# Designing a nanobody against a DUF3343 domain-containing protein

Target, a DUF3343 domain-containing protein from Bacillota: MNRYIATFYTHLSALLSFQALQNADIPVRMLPVPRTLSSSCGTCVQFSAETDCRALLDTDTEAIYLAGTTGYILLWRSET

Starting nanobody binder, numbered sequentially along its chain: EVQLVESGGGLVQAGGSLRLSCVASGIDAKLDMTAWYRQPPGNERDWVATIYEDLTVFADSVKGRFTVSRDNAKNTLYLQMNSLEPEDTATYYCWDPEGDIWGQGTLVTVSS

Structure prediction before any mutation:
Amino acid sequence: MNRYIATFYTHLSALLSFQALQNADIPVRMLPVPRTLSSSCGTCVQFSAETDCRALLDTDTEAIYLAGTTGYILLWRSET
Amino acid sequence: EVQLVESGGGLVQAGGSLRLSCVASGIDAKLDMTAWYRQPPGNERDWVATIYEDLTVFADSVKGRFTVSRDNAKNTLYLQMNSLEPEDTATYYCWDPEGDIWGQGTLVTVSS
């Protein structure tokens, strides 16, 4: 199990991605974007899964990070 | 410039209900996305629920017991809490992500 944070371009994308993860029984919560990260939207989702669950996240997902004990590792960022 | 003020907290017995209010004032009359958080005594703030327009999402621990509604004419967000448990005891805050604005909180105490 890995802990991930996904950031989004819009509030709607954050909410839709949360719903998709929760409906898939993936442990997920919303939280304010950590101060060490920059994001277009001030809220993000934190989830615990075997993979980064990219397919469940909304198309307007901005970035996906692996959350460690001391920081975040960028795994993927939208090209746009 | 935006201010959020929570109210409606109090003492309630387990199994009871409370309705909290979050009133927004200032330049931003629009509550696009707003969230409820709670901080149990001696613990970190924990996410409870988020509303965007008519869509709502809830933490697993409160799903089915809490609901959220909005009165746009009053710039007010409501948290209806039913079937309260002692574990729901916390200070409840509303949060506006756009401005990173928090209210001062309202204390809810659920007695067994």
């Amino acid at each position: 199990m890995n802990r991930y944070i996904a950031t989004f371009y819009t509030h709607l994308s954050a909410l839709l991605s949360f719903q998709a993860l929760q409906n898939a029984d993936i442990p997920v919560r919303m939280l304010p974007v950590p101060r060490t990260l920059s994001s277009s939207c001030g809220t993000c989702v934190q989830f615990s899964a075997e993979t980064d669950c990219r397919a469940l996240l909304d198309t307007d997902t901005e970035a996906i990070y692996l959350a460690g004990t001391t920081g975040y590792i960028l795994l993927w960022r939208s090209e746009t | 410039e935006v201010q959020l003020v929570e109210s409606g907290g109090g003492l309630v017995q387990a199994g009871g209900s409370l309705r909290l209010s979050c009133v927004a004032s200032g330049i931003d009359a629009k509550l696009d996305m707003t969230a409820w958080y709670r901080q149990p005594p001696g613990n970190e703030r924990d996410w409870v629920a988020t509303i965007y327009e008519d869509l709502t999402v809830f933490a697993d621990s409160v799903k089915g017991r809490f609901t959220v509604s909005r009165d746009n004419a009053k710039n007010t967000l409501y948290l209806q809490m039913n079937s309260l448990e002692p574990e729901d005891t916390a200070t409840y805050y509303c949060w506006d992500p756009e401005g990173d604005i928090w209210g001062q909180g309202t204390l809810v105490t659920v007695s067994s």

Every structure and binding outcome described here is a computational prediction, not a measurement.

## Trial 1: Y52K

Y52K, in the binder's CDR2, is predicted to impair binding severely. In the starting design, Y52 rests against H11 and L12 on a target helix, whereas the lysine variant has no reliably predicted binding pose. A flexible, charged chain is probably a poor replacement for a broad aromatic face beside these residues. The starting design remains the current lead.

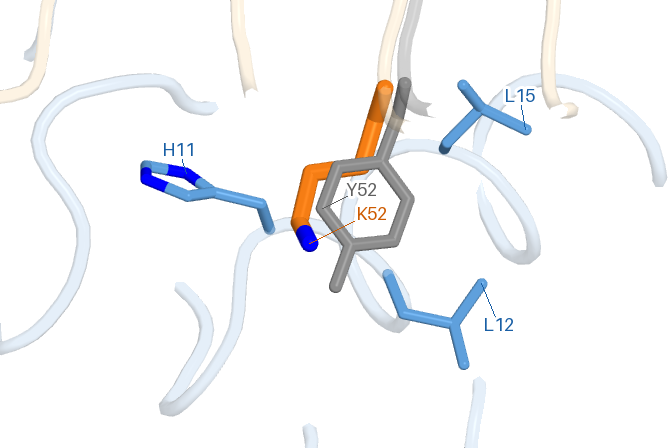
Y52K laid onto the earlier design's pose near H11, L12 and L15, with the old side chain gray, the new one orange and target residues blue. Here and below, any dashes link polar atoms that lie close in one sampled model; the text counts only contacts that most of the models share.

## Trial 2: P97I

The CDR3 substitution P97I ranks far worse than the current lead. Proline lies against target H11, but with isoleucine the calculation cannot place the binder with confidence. The branched side chain may fit poorly here, or the loop may miss the backbone restraint that proline supplies. P97 stays.

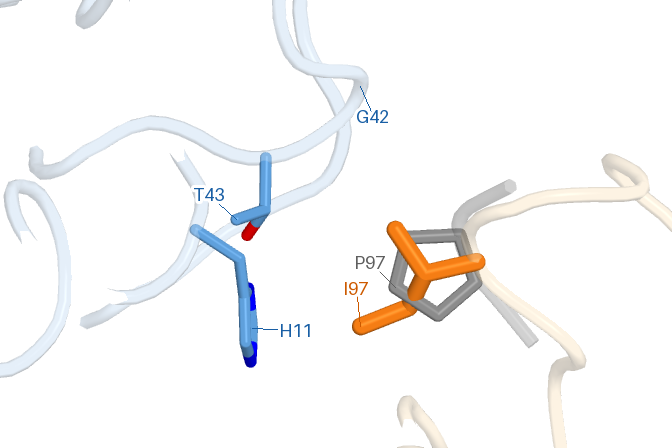
P97I with target residues H11, G42 and T43.

## Trial 3: L55Y

With L55Y in CDR2, the binder is predicted to bind much worse. L55 makes a hydrophobic contact with L15 on the target helix, and the tyrosine variant yields no dependable model of the complex. Its longer, rigid ring may not fit where the compact leucine does. The substitution is dropped.

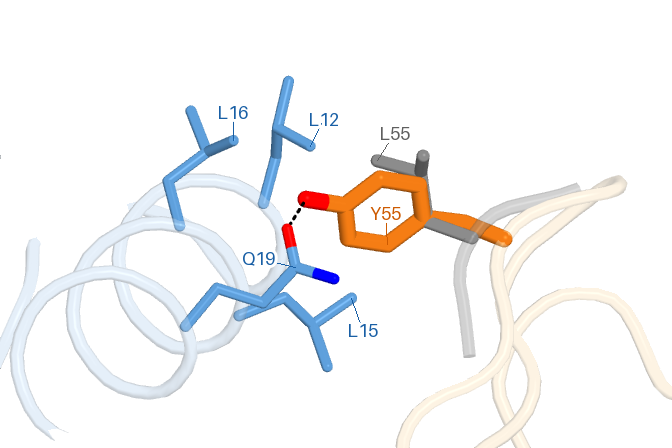
L55Y with target residues L12, L15, L16 and Q19.

## Trial 4: L55R

L55R, at the same CDR2 position, is strongly disfavored by the calculation. The leucine's contact with target L15 again gives way to an uncertain pose. Arginine and tyrosine are both longer than leucine and end in polar groups, which suggests that this part of the helix prefers a nonpolar partner of moderate size. L55 is retained.

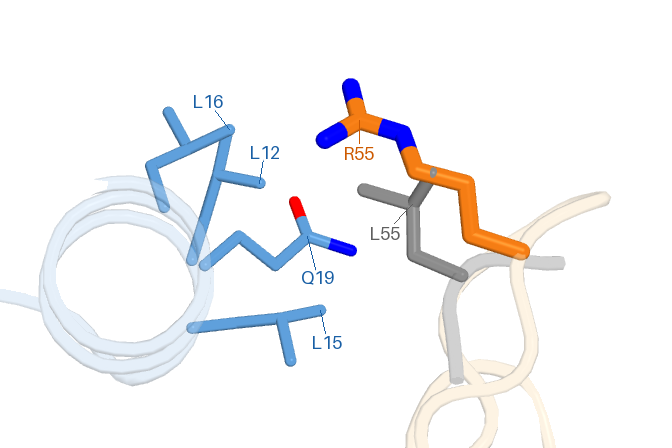
L55R with target residues L12, L15, L16 and Q19.

## Trial 5: V57L

V57L, also in CDR2, underperforms in silico. Valine nestles against L15, F18 and Q19 of the target helix, while the leucine variant settles into no trustworthy pose. Both side chains are hydrophobic, so the likely difficulty is shape: leucine reaches farther and branches one carbon later. The current lead keeps V57.

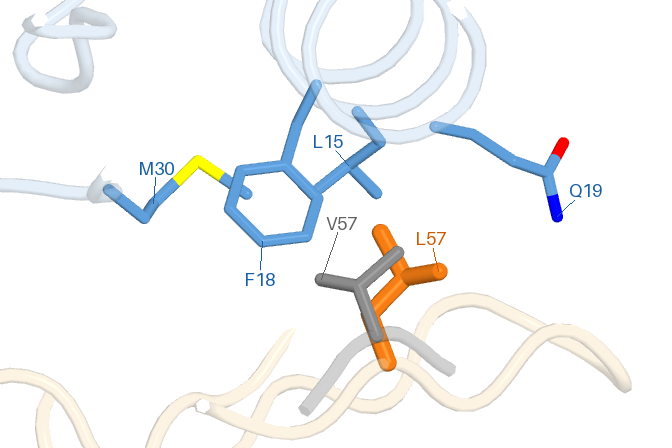
V57L with target residues L15, F18, Q19 and M30.

## Trial 6: F58I

The CDR2 substitution F58I leaves predicted binding about the same. Position 58 forms a hydrogen bond to target Q22 through its own backbone, and isoleucine does this just as phenylalanine does. A residue that contributes through its main chain can often tolerate a different side chain. With no advantage to the substitution, F58 stays.

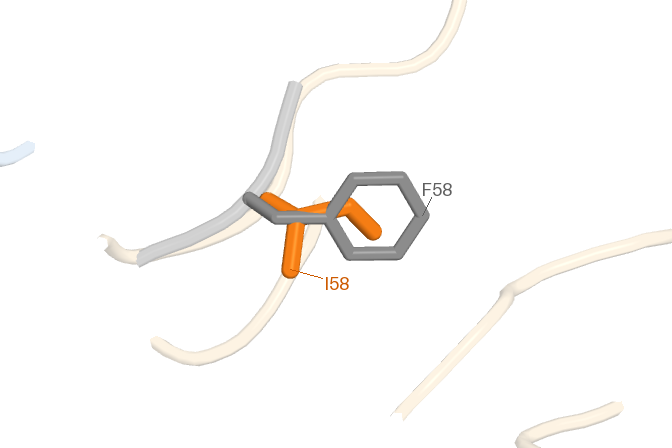
F58I, with no target residue close enough to be drawn.

## Trial 7: D100Y

D100Y, in CDR3, is predicted to improve binding greatly. The aspartate only grazes R35 in a target loop. Tyrosine instead lies against target P32 and forms a hydrogen bond to the backbone of V33. Aromatic rings pair well with proline rings, and tyrosine can add a polar anchor to that nonpolar contact, which plausibly accounts for the gain.

Elsewhere, binder V57 now reaches target M30 and binder P97 meets G42, while binder M33 loses touch with T43. The D100Y design becomes the current lead.

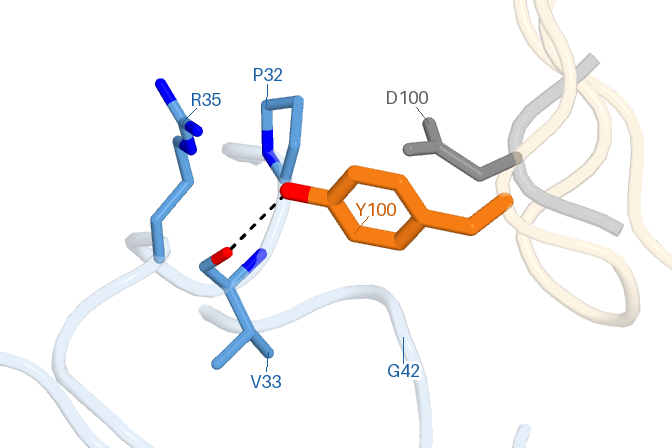
D100Y with target residues P32, V33, R35 and G42.

## Trial 8: M33L

The CDR1 substitution M33L ranks far below the current lead. Binder M33 now touches both H11 and L15 on the target helix, but leucine reaches only H11. Other contacts disappear too: binder Y52 leaves H11, V57 leaves M30, and W95 leaves T43. The shorter, branched side chain seems to disturb the seating of the surrounding interface. M33 is kept.

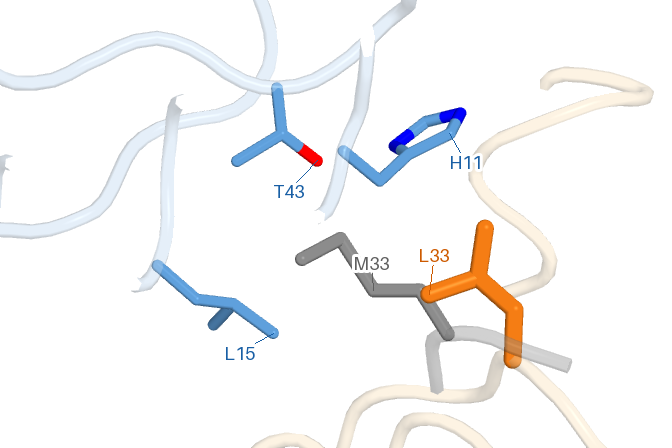
M33L with target residues H11, L15 and T43.

## Trial 9: F58Y

For F58Y in CDR2, the calculation shows no clear preference. The binder's backbone hydrogen bond to target Q22 persists, and the added hydroxyl finds no partner on the target. As with isoleucine, the side chain appears to matter little to the interface. The current lead is unchanged.

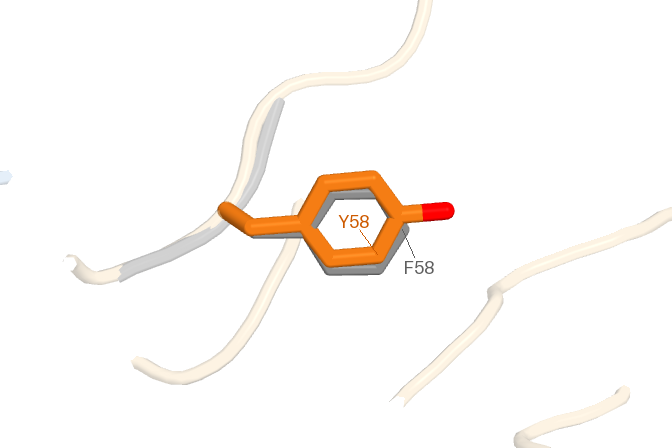
F58Y, with no target residue close enough to be drawn.

## Trial 10: E98D

E98D, in CDR3, outperforms the current lead in silico. Both glutamate and aspartate form a hydrogen bond with target H11, and in the new model binder Y52 also touches target L15. Aspartate offers the same carboxylate on a chain one carbon shorter, so it may hold the bond with less flexibility or let the binder sit closer to the helix. The current lead now carries D100Y and E98D.

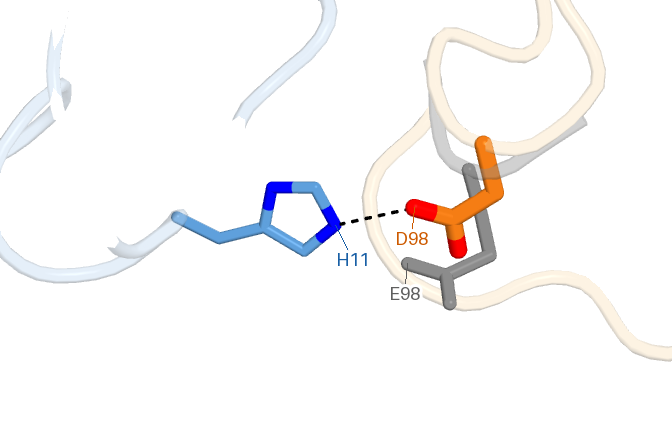
E98D with target residue H11.

## Trial 11: M33R

The calculation strongly disfavors M33R in CDR1. Methionine lies against target H11 and L15, whereas arginine leaves the binder's placement unresolved. Although arginine is also long and flexible, its bulky, charged tip is probably hard to accommodate in this largely nonpolar contact. The substitution is discarded.

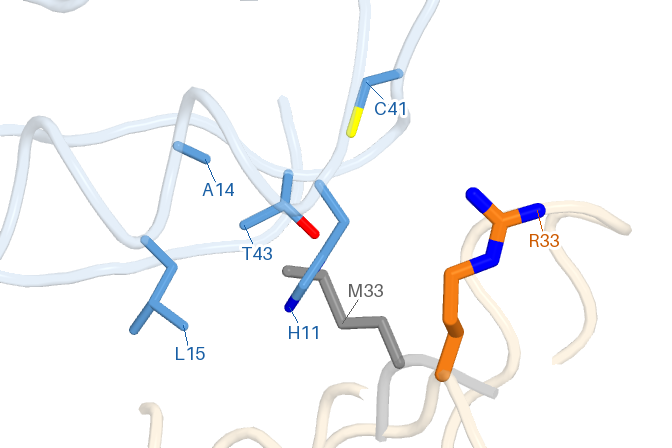
M33R with target residues H11, A14, L15, C41 and T43.

## Trial 12: P97N

With P97N in CDR3, the binder is predicted to bind better. Proline simply rests against G42 in a target loop. Asparagine preserves that contact and adds hydrogen bonds to the backbone of G42 and T43, as well as to the T43 side chain.

Glycine leaves its backbone accessible, and a small amide that can both donate and accept hydrogen bonds is well suited to it. Isoleucine, tried here earlier, has no such groups on its side chain. P97N joins D100Y and E98D in the current lead.

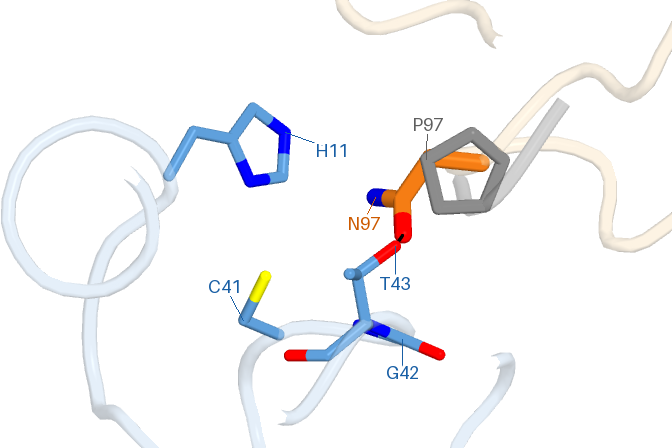
P97N with target residues H11, C41, G42 and T43.

## Trial 13: N97Y

N97Y, at the same CDR3 position, underperforms by a wide margin in silico. Asparagine's hydrogen bonds to target G42 and T43 are replaced by no reliable binding arrangement. Tyrosine can form hydrogen bonds too, but its hydroxyl sits beyond a large ring, probably too far out to serve the same partners. N97 stays.

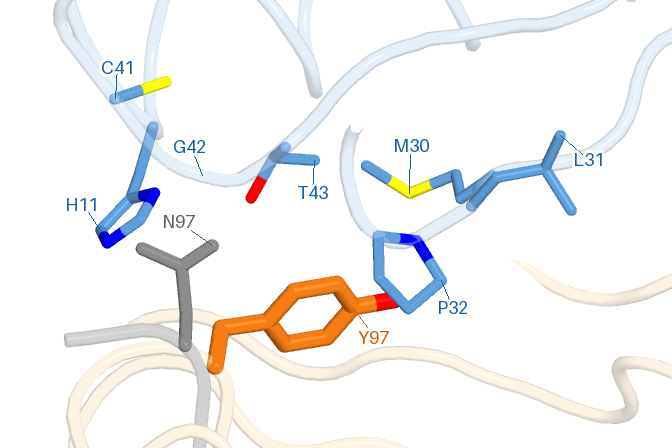
N97Y with nearby target residues, including H11, P32, G42 and T43.

## Trial 14: D98H

The CDR3 substitution D98H is predicted to impair binding substantially. Aspartate forms a hydrogen bond with target H11, while histidine makes no persistent contact with the target. Both acidic residues tried here engage H11, suggesting that a carboxylate suits this histidine better than another imidazole ring does. The current lead keeps D98.

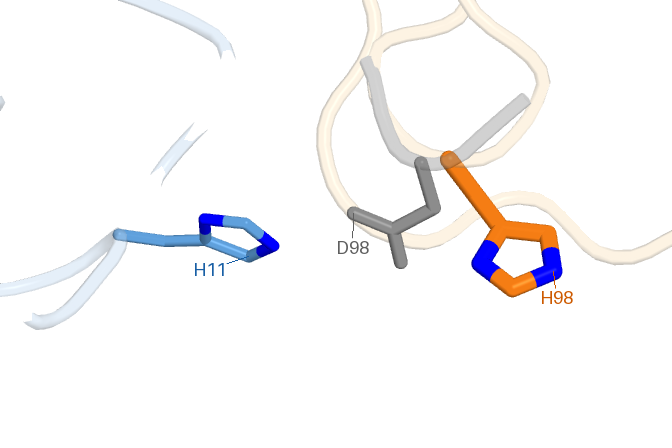
D98H with target residue H11.

## Trial 15: N97R

N97R in CDR3 ranks much worse. In place of asparagine's close fit against target G42 and T43, the calculation finds no convincing pose. Arginine is rich in hydrogen bond donors, but it is long and charged. Together with isoleucine and tyrosine, it suggests that the preferred side chain here is both small and polar. N97 is retained.

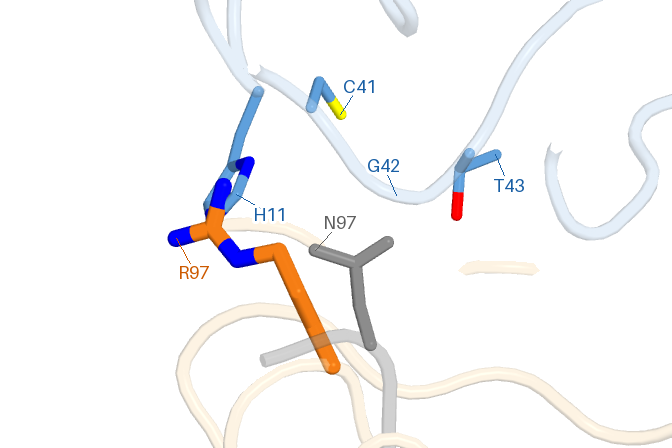
N97R laid onto the earlier design's pose near target residues H11, C41, G42 and T43.

## Trial 16: V57M

With V57M in CDR2, the binder is predicted to bind worse. Methionine touches the same target residues as valine, namely L15, F18 and Q19, but binder Y52 loses its contact with target L12. Since leucine also underperforms here, a longer side chain may push CDR2 slightly out of position on the helix. V57 stays.

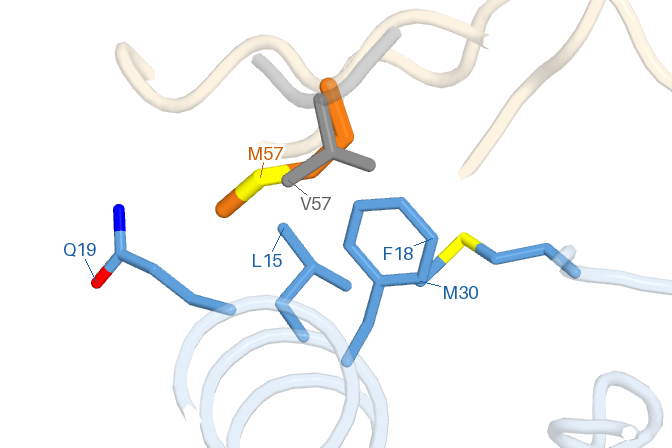
V57M with target residues L15, F18, Q19 and M30.

## Trial 17: M33Y

The CDR1 substitution M33Y falls far behind the current lead in silico. Methionine by now touches target H11, L15 and T43, and tyrosine keeps these contacts while adding C41. The contacts alone do not explain the result. Given the outcomes with leucine and arginine, the site may need a side chain that is at once slender, flexible and nonpolar. M33 is kept.

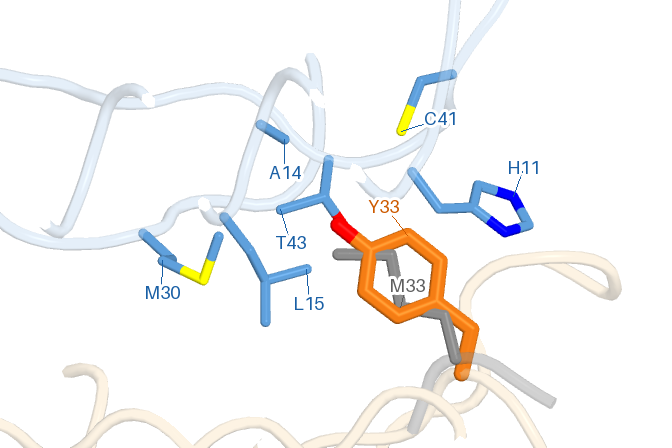
M33Y with nearby target residues, including H11, L15, C41 and T43.

## Trial 18: T50H

T50H, in CDR2, is heavily disfavored by the calculation. Threonine touches only M30 on a target strand. Histidine reaches H11, L15 and T43 as well and forms a hydrogen bond with H11, which binder N97 now also touches.

However, binder M33 loses target L15 and T43, and binder Y52 loses L15. The larger ring appears to crowd out neighbors that already fit well, so its new contacts come at their expense. The current lead keeps T50.

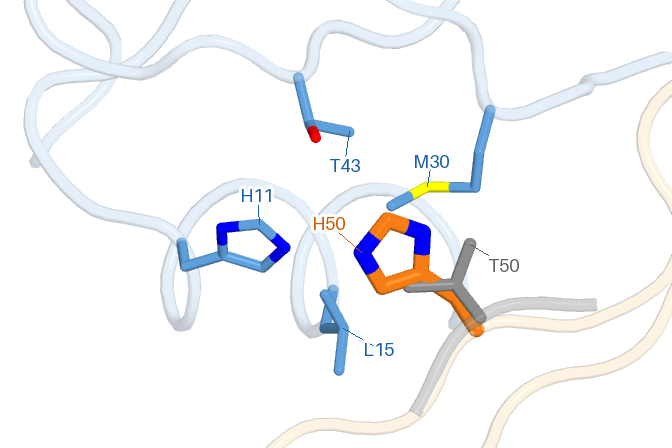
T50H with target residues H11, L15, M30 and T43.

## Trial 19: F58Y

F58Y in CDR2, now tested alongside E98D and P97N, again ranks about level with the current lead. The backbone of position 58 keeps its hydrogen bond to target Q22. Binder M33 gains a contact with target M30, but this brings no clear predicted benefit, and F58 stays.

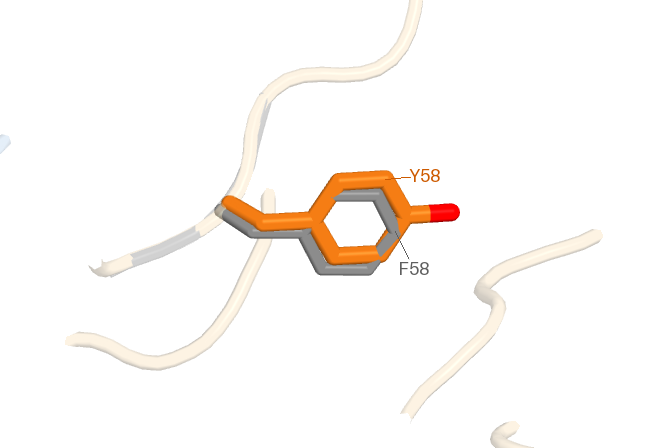
F58Y, with no target residue close enough to be drawn.

## The final design

The best design carries P97N, E98D and D100Y, all in CDR3. It ranks far better than the starting nanobody, and its interface is predicted with confidence.

Final sequence: EVQLVESGGGLVQAGGSLRLSCVASGIDAKLDMTAWYRQPPGNERDWVATIYEDLTVFADSVKGRFTVSRDNAKNTLYLQMNSLEPEDTATYYCWDNDGYIWGQGTLVTVSS

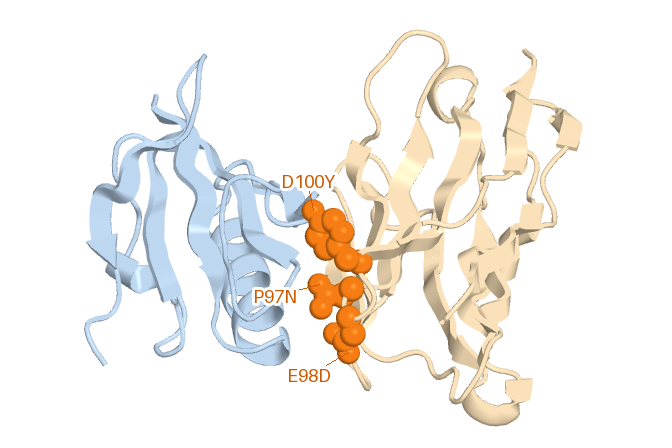
The final complex, with the target pale blue, the binder pale orange and the side chains that differ from the start shown as orange spheres.

## What the predictions favor for this target

Along the target helix, the predictions favor closely fitted, mostly nonpolar side chains. Binder M33 bridges H11, L15 and T43, aromatic Y52 covers H11, L12 and L15, and L55 meets L15. Compact V57 fits against L15, F18 and Q19, while small T50 touches M30 on the nearby strand and leaves room for its neighbors. Position 58 bonds to target Q22 through its backbone and tolerates phenylalanine, isoleucine or tyrosine.

In CDR3, the calculation favors precisely placed polar groups: a small amide at 97 for target G42 and T43, and a short carboxylate at 98 for H11. The largest predicted gain comes from tyrosine at 100, which covers target P32 and bonds to the backbone of V33.

Other binder residues complete the modelled interface, although no trial tests them. Y37, W95 and W102 gather around target P32, and W47 lies against F18, R29 and M30. D46 forms a salt bridge with target R29, and D60 a hydrogen bond with Q22.

The predictions argue against positive charges at binder positions 33, 52, 55 and 97, larger side chains at 50, 55 and 57, and loss of the acid at 98. They also disfavor leucine or tyrosine at 33 and isoleucine or tyrosine at 97. Touching more of the target is not enough in itself: the favored substitutions suit the local chemistry while leaving the surrounding fit largely intact.